Designing a nanobody against a BrnT family toxin

Our target is a bacterial BrnT family toxin: MRLRYLDWDETIVKHIARHNITPNEVEEAFEGKHLVYKSRDGRYTLLGRSSAGRYLMIAFVVKVGIVHVITSRDMNRAEKKRYQ

Our starting binder is this nanobody, numbered sequentially along the chain: QVQLQESGGGSVQAGGSLKLSCAASGRTSSINIMGWFRQAPGQDREFVATIFRSGLPFYADSVKGRFTISRDNAKNTGYLQMNSLKPEDTAVYYCAAGRSGWLARPEGYSYWGQGTQVTVSS

Here is the predicted structure of the unmutated complex.
Amino acid sequence: MRLRYLDWDETIVKHIARHNITPNEVEEAFEGKHLVYKSRDGRYTLLGRSSAGRYLMIAFVVKVGIVHVITSRDMNRAEKKRYQ
Amino acid sequence: QVQLQESGGGSVQAGGSLKLSCAASGRTSSINIMGWFRQAPGQDREFVATIFRSGLPFYADSVKGRFTISRDNAKNTGYLQMNSLKPEDTAVYYCAAGRSGWLARPEGYSYWGQGTQVTVSS
Repeated sequence: MRLRYLDWDETIVKHIARHNITPNEVEEAFEGKHLVYKSRDGRYTLLGRSSAGRYLMIAFVVKVGIVHVITSRDMNRAEKKRYQ
Repeated sequence: QVQLQESGGGSVQAGGSLKLSCAASGRTSSINIMGWFRQAPGQDREFVATIFRSGLPFYADSVKGRFTISRDNAKNTGYLQMNSLKPEDTAVYYCAAGRSGWLARPEGYSYWGQGTQVTVSS
């Protein structure tokens, strides 16, 4: 199923900017090849890549069928291994 | 129930500037994001910039530092100041508006203008 329903919170946009990550890069990772799994804290984790090839980890929740990004950062070594 | 009207397009030489405007009318209280997309012949519609009602802007990498998005909430009007224009900026520019969906994807925008042509000659 394609993730057509995504809502951005301005606070989250500002938060990911601290990691030099833009909404465009996050959205590219959602639309491209990605791995999604449920985290231990009840959130979802997406491992994906921007069109420029950046390896991104994205934490999100789903409420009423809508994706809400919580944070994003570059993948660590273990996450890159899992992605591949 | 929102109508968007673009203005300010035209032709300029490389290095020149243009300012686009987008006037919104109708149920404008539903608008949280106002943005600009562009489409060159034979290409998909490309994200340019978006601004939240708060004034927080977001830009595509290709225009960052050259373009400035702004809005006047009292006039329900968005603006795109385009400086240091290049021939590759030539496109039809579309104003778009929505609540808070995808920011850099057309699917996040519920309302669209008809487009205004921008042509940049070398």

Every structure and effect on binding we discuss is a model's informed guess, not a measurement.

1. Our first candidate carries Ala104→His, in CDR3, and is predicted to underperform the starting binder. Alanine rests against the target's Asn24, while its backbone hydrogen-bonds to Glu27. Histidine keeps that bond and adds others to Glu27 and Glu31, but leaves Asn24. Next door, the binder's Arg105 loses its bond to Asn24 and its packing on Glu27. The larger ring may crowd its surroundings, so we keep alanine.

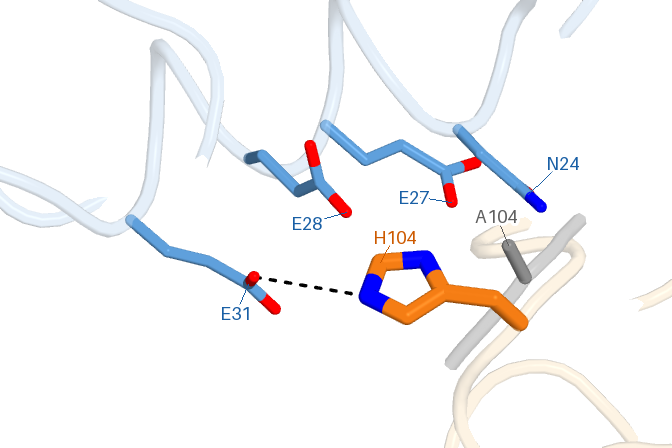
Ala104→His beside Asn24, Glu27, Glu28 and Glu31, with the old side chain gray, the new one orange and target residues blue. Each close-up shows one of several predicted models, with close polar atoms joined by dashes; the discussion ignores those that don't recur across predictions.

2. In the model, Ser54→Ile appears to leave the binder much worse at binding. This CDR2 serine hydrogen-bonds to the target's Glu10. The variant cannot be placed reliably, but isoleucine has no hydroxyl, and presumably offers a greasy branch where the carboxylate needs a donor.

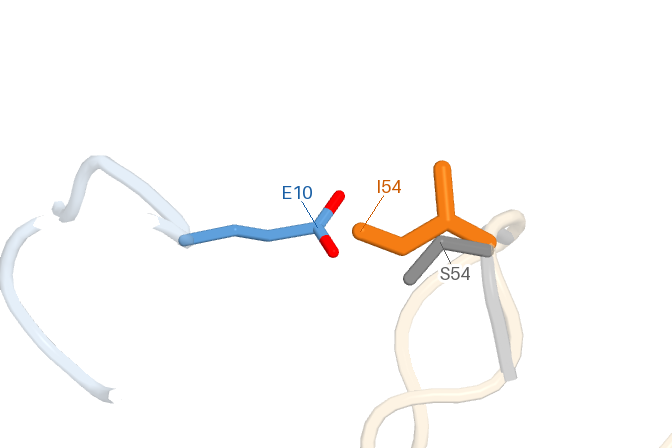
Ser54→Ile laid onto the earlier design's pose, beside the target's Glu10.

3. Under Arg105→Thr, we expect a far weaker interface. This CDR3 arginine works along a target helix, hydrogen-bonding to Asn24, lying against Glu27 and Glu31, and forming a salt bridge with Glu31. The new pose is uncertain, but threonine is short and neutral, and probably cannot take over that work.

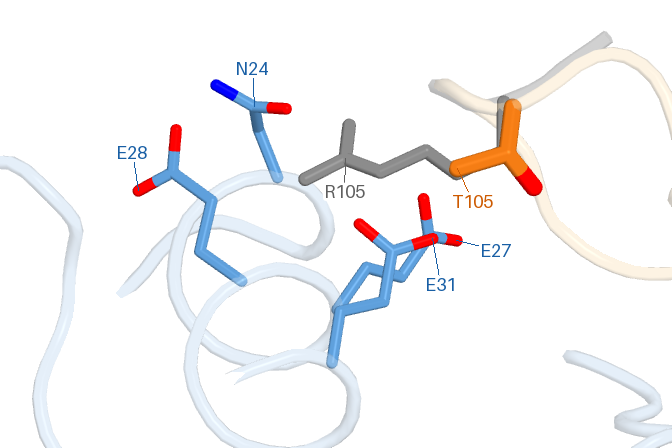
Arg105→Thr near the target's Asn24, Glu27, Glu28 and Glu31.

4. When we model Phe52→Tyr, the complex is destabilized. The CDR2 phenylalanine sits against Glu10 and Val13 on a target helix. Tyrosine adds only a hydroxyl, which may lack room or a partner here, though with no dependable pose we cannot tell.

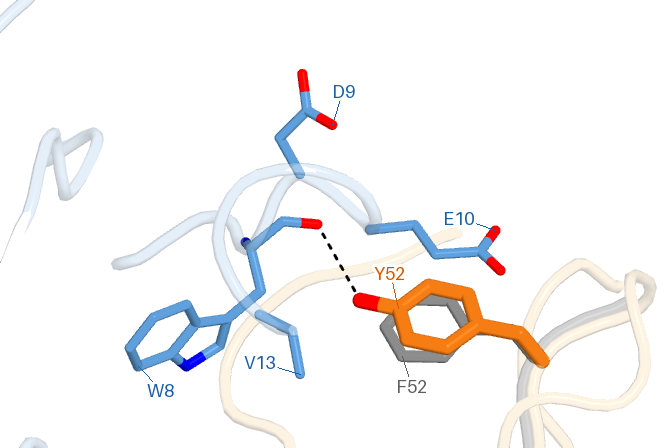
Phe52→Tyr near the target's Trp8, Asp9, Glu10 and Val13.

5. Applied to the current lead, still our starting design, Arg105→Lys is predicted to disfavor binding. The setback is smaller than with threonine, although the pose is again uncertain. Keeping the positive charge probably helps, but lysine's amine may not span the target's Asn24 and Glu31 as arginine's broad guanidinium can.

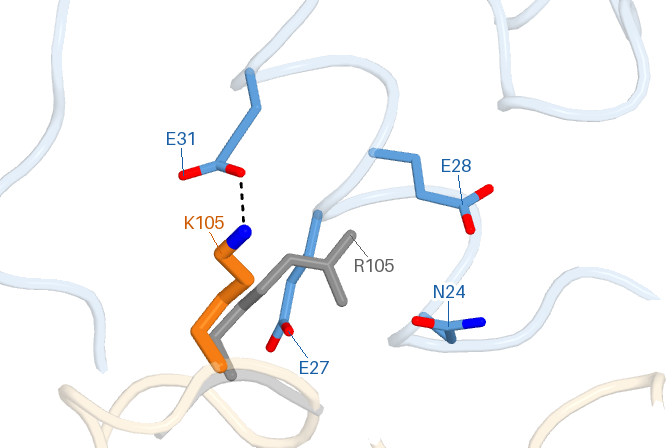
Arg105→Lys near the target's Asn24, Glu27, Glu28 and Glu31.

6. Here is the binder with Ala104→Pro, predicted to fall far behind the current lead. No reliable pose emerges. Recall that alanine's backbone hydrogen-bonds to the target's Glu27. Proline has no amide hydrogen to donate, and its ring may also force the loop out of shape.

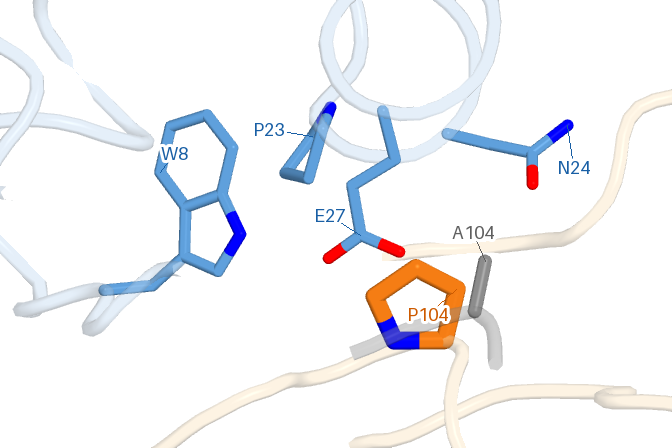
Ala104→Pro near the target's Trp8, Pro23, Asn24 and Glu27.

7. In the model, Leu103→Tyr seems to make a much poorer binder. This CDR3 leucine nestles against the target's Trp8 and Pro23, with its backbone bonded to Glu27. The variant has no settled placement; a long, rigid ring with a polar tip may simply not fit this nonpolar spot.

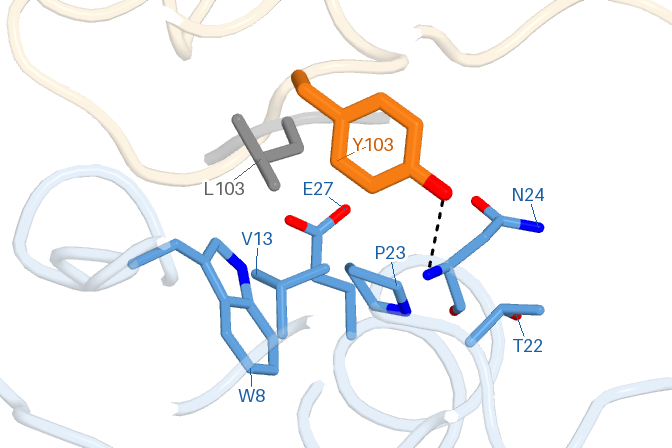
Leu103→Tyr near the target's Trp8, Val13, Pro23 and Glu27.

8. With Ser100→Phe, the interface is expected to weaken sharply. The serine, in CDR3, hydrogen-bonds to Asp7 on a target strand. Phenylalanine gives up that bond and brings considerable bulk. We have no trustworthy pose, but crowding against the strand is a plausible cause.

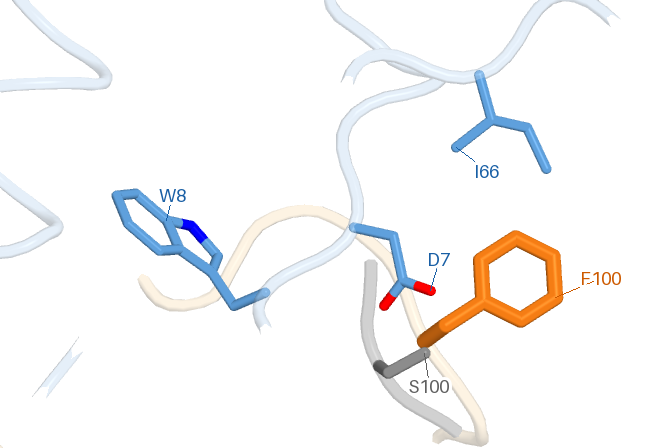
Ser100→Phe near the target's Asp7, Trp8 and Ile66.

9. When Ile33→Val is modeled, the complex is stabilized. Neither side chain at this CDR1 position makes lasting contact with the target, and the binder's Arg105 actually loses its bond to Asn24 and its packing on Glu27. The contacts do not explain the gain; perhaps the smaller residue lets the binding loops settle differently. This candidate becomes the current lead.

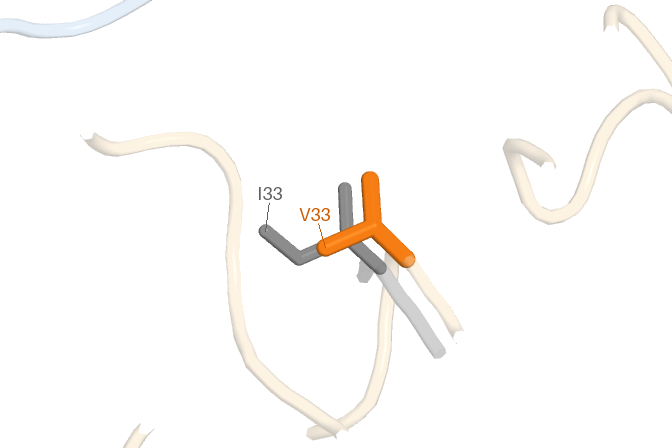
Ile33→Val, with no target residue close enough to draw.

10. Made on that new lead, Gly101→Ala is predicted to work against binding. The CDR3 glycine just grazes the target's Leu6, Asp7, Trp8 and Glu27, and alanine brushes only Leu6 and Asp7. The binder's Ser100 gains a hydrogen bond to the Trp8 backbone, yet that is not enough. The loop may need glycine's backbone freedom.

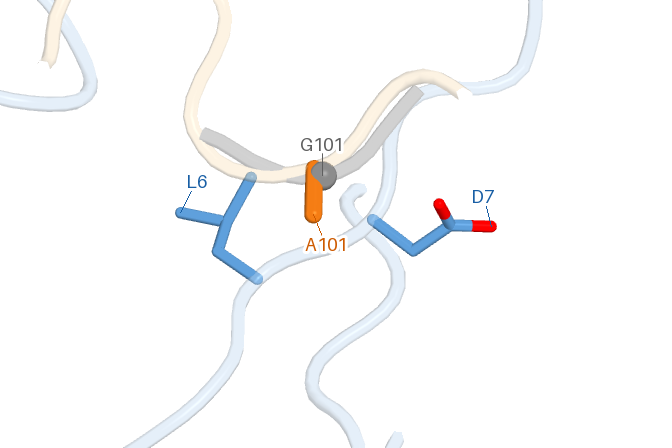
Gly101→Ala beside the target's Leu6 and Asp7.

11. This candidate carries Ser110→Asp and is predicted to roughly match the current lead. Although the position belongs to CDR3, neither residue engages the target steadily, so the added charge probably has little to act on. We stay with serine.

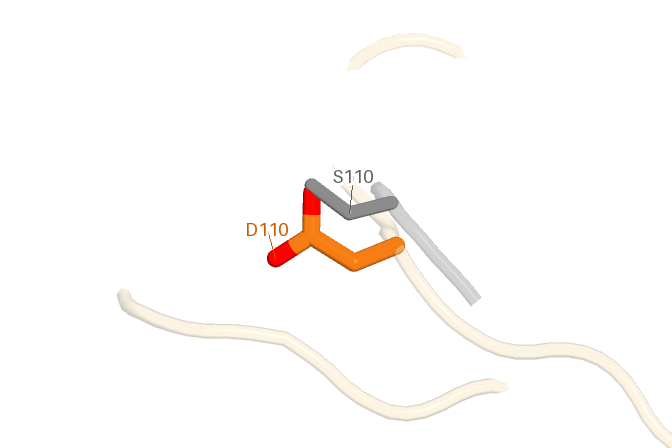
Ser110→Asp, with no target residue near enough to show.

12. In the model, Leu103→Glu appears to leave the binder far less able to bind. We get no firm pose. A carboxylate in leucine's place would face the target's nonpolar Trp8 and Pro23, close to the acidic Glu27, so it probably pays for both lost hydration and charge repulsion.

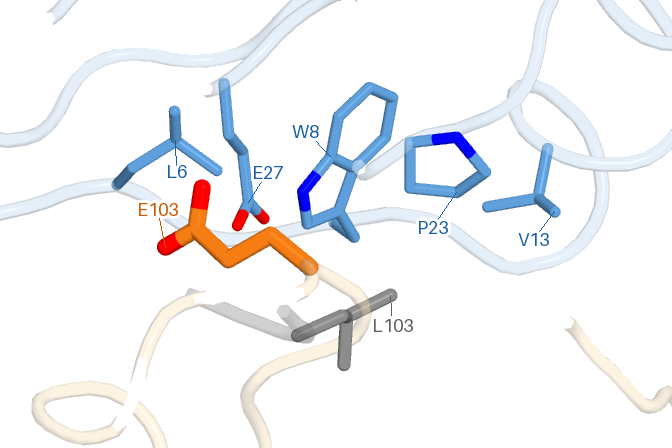
Leu103→Glu laid onto the earlier design's pose, near the target's Leu6, Trp8, Pro23 and Glu27.

13. Under Ala104→Gly, the predicted interface becomes much weaker, and the binder's placement is uncertain. Glycine could still offer a backbone bond to the target's Glu27, but it lacks the methyl that meets Asn24 and makes the loop more flexible. So smaller is not automatically safer: that methyl may help hold this stretch in position.

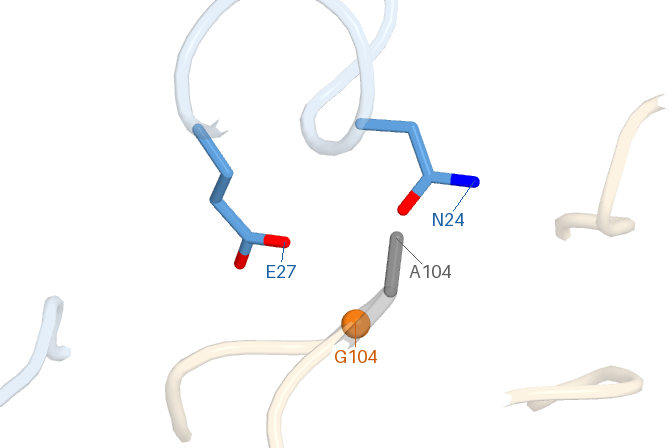
Ala104→Gly beside the target's Asn24 and Glu27.

14. When we model Gly101→Trp, the complex loses stability. Where glycine only skims the target, tryptophan lies against Tyr5, Asp7 and Ile66, and the binder's Ser100 again picks up a bond to the Trp8 backbone. Added contact is no guarantee of a gain. Since both a small and a large side chain cost something, the loop probably prefers glycine's geometry.

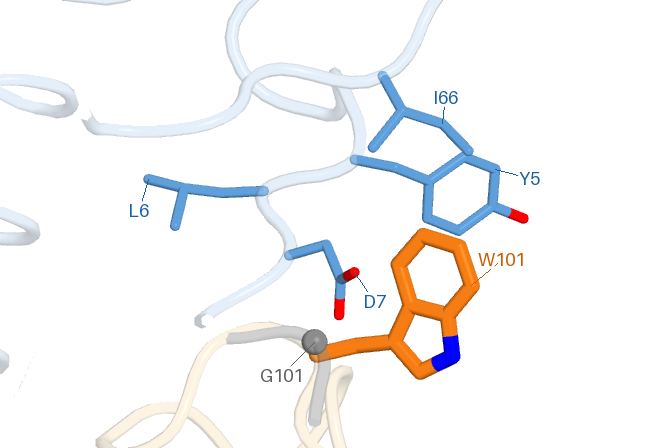
Gly101→Trp beside the target's Tyr5, Leu6, Asp7 and Ile66.

15. Applied to the current lead, Leu56→Tyr is predicted to favor binding. In CDR2, both residues rest on Val13 and Lys14 of the target's helix. The partners are the same, so any explanation is tentative: a flat ring may cover the valine and lysine's hydrocarbon stem more fully. We carry tyrosine forward alongside Val33.

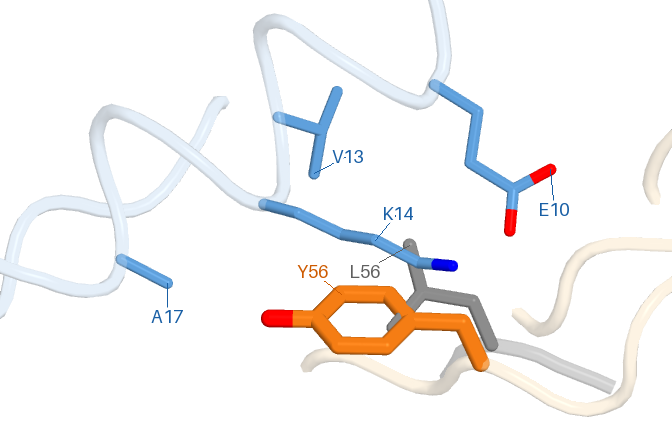
Leu56→Tyr near the target's Glu10, Val13, Lys14 and Ala17.

16. Now take the binder with Phe58→Leu, which is predicted to outperform the current lead. In that lead, this CDR2 phenylalanine lies on the target's Pro23; leucine touches both Pro23 and Val13. Elsewhere, the binder's Arg105 gains a salt bridge to Glu27, its Phe47 comes off Asn24, and its Asp61 no longer sits near the like-charged Glu25. The smaller side chain may let the binder seat more comfortably. We keep this change too.

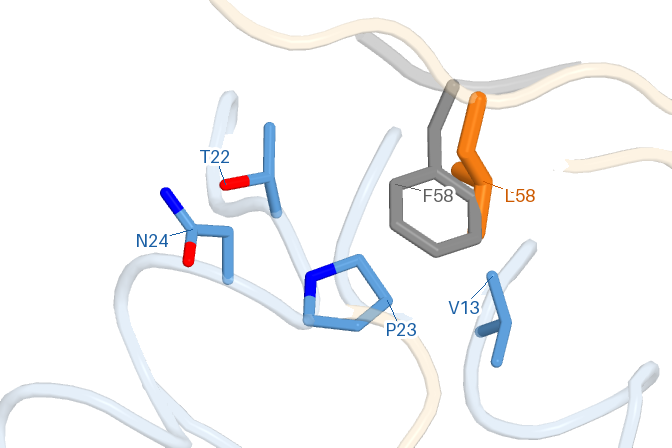
Phe58→Leu near the target's Val13, Thr22, Pro23 and Asn24.

17. In the model, Ala104→Thr appears to leave binding about where it was. Threonine preserves the packing on the target's Asn24 and the backbone bond to Glu27, and adds hydrogen bonds to both. The binder's Arg105, however, stops lying against Glu27. These effects may cancel, and alanine stays.

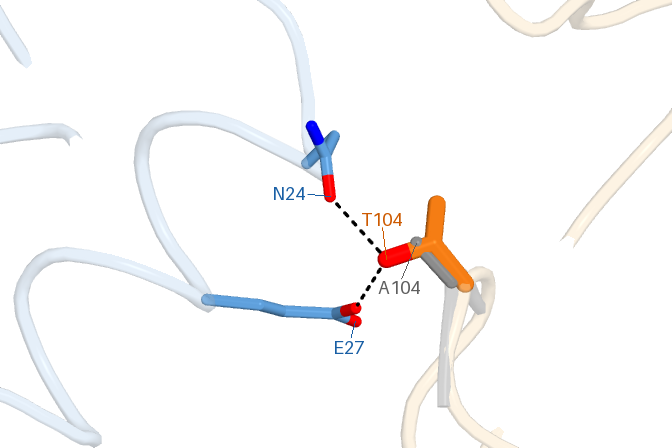
Ala104→Thr beside the target's Asn24 and Glu27.

18. With Ser100→Gly, we expect an interface of much the same strength. In the current lead, serine bonds to the target's Asp7 and also pairs backbone to backbone with Trp8. Glycine retains only the backbone pairing. The hydroxyl therefore looks dispensable, which points to bulk as phenylalanine's problem earlier. The lead is unchanged.

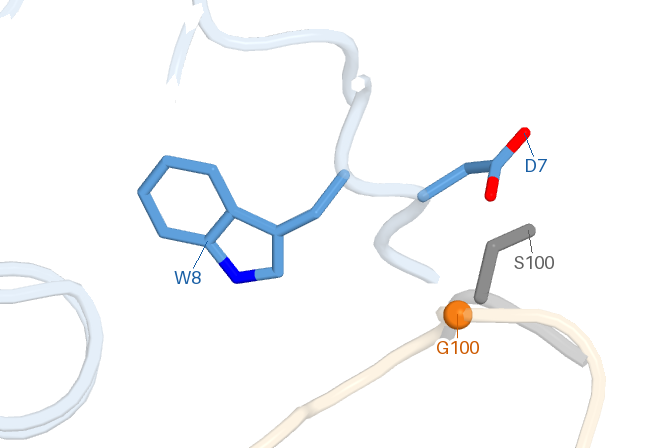
Ser100→Gly beside the target's Asp7 and Trp8.

19. When Leu103→Asp is modeled, the complex is strongly destabilized, with no reliable pose. Aspartate is close to leucine in size, but would bring a charge to the target's Trp8 and Pro23, near Glu27. Together with tyrosine and glutamate, this suggests the site needs both leucine's shape and its nonpolar character.

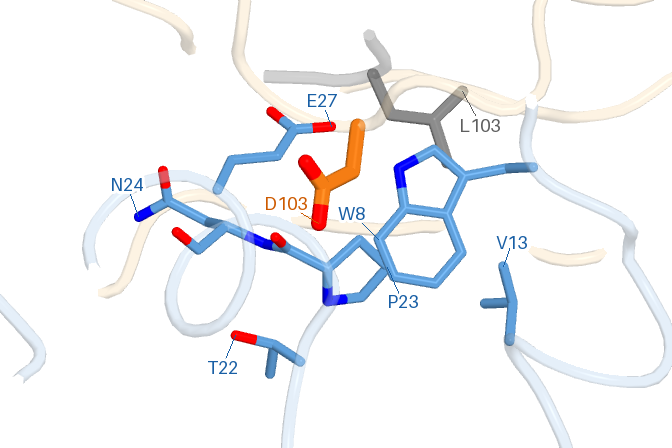
Leu103→Asp laid onto the earlier design's pose, near the target's Trp8, Val13, Pro23 and Glu27.

Our best design overall is candidate 16, which combines Ile33→Val + Leu56→Tyr + Phe58→Leu. It is predicted to bind far better than the starting nanobody, and its interface is modeled with confidence.

Its sequence is: QVQLQESGGGSVQAGGSLKLSCAASGRTSSINVMGWFRQAPGQDREFVATIFRSGYPLYADSVKGRFTISRDNAKNTGYLQMNSLKPEDTAVYYCAAGRSGWLARPEGYSYWGQGTQVTVSS

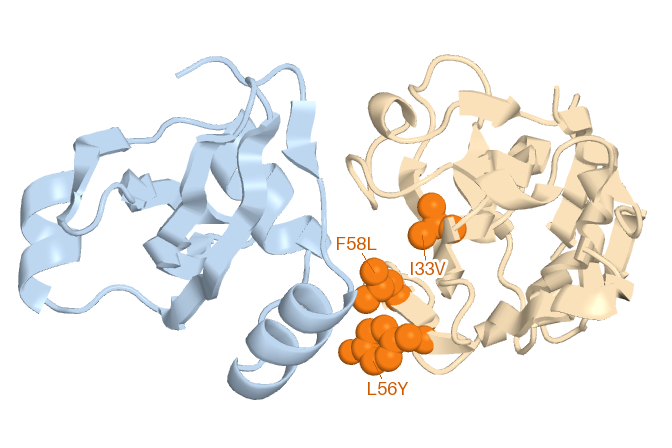
The final complex, with the target pale blue, the binder pale orange and the side chains that differ from the start as orange spheres.

So what does this target want? In CDR3, the predictions favor leucine at 103 against the target's Trp8 and Pro23, a small side chain at 104, alanine or threonine, and backbone bonds from both positions to Glu27. They favor arginine at 105, which in the final design bonds to Asn24 and forms salt bridges with Glu27 and Glu31. Position 100 does best kept small, and 101 as glycine. The binder's Trp102 covers the target's Leu6, Glu27, Phe30 and Glu31, though no candidate tests it.

In CDR2, the predictions favor Phe52, Tyr56 and Leu58 gathered around the target's Val13, with Ser54 as a hydrogen-bond donor for Glu10. Away from the interface, they prefer valine to isoleucine at the binder's position 33.

They argue against acids or tyrosine at 103, proline, glycine or histidine at 104, lysine or threonine at 105, bulk at 100, tyrosine at 52 and isoleucine at 54. In these models, fit seems to matter more than simply adding contacts.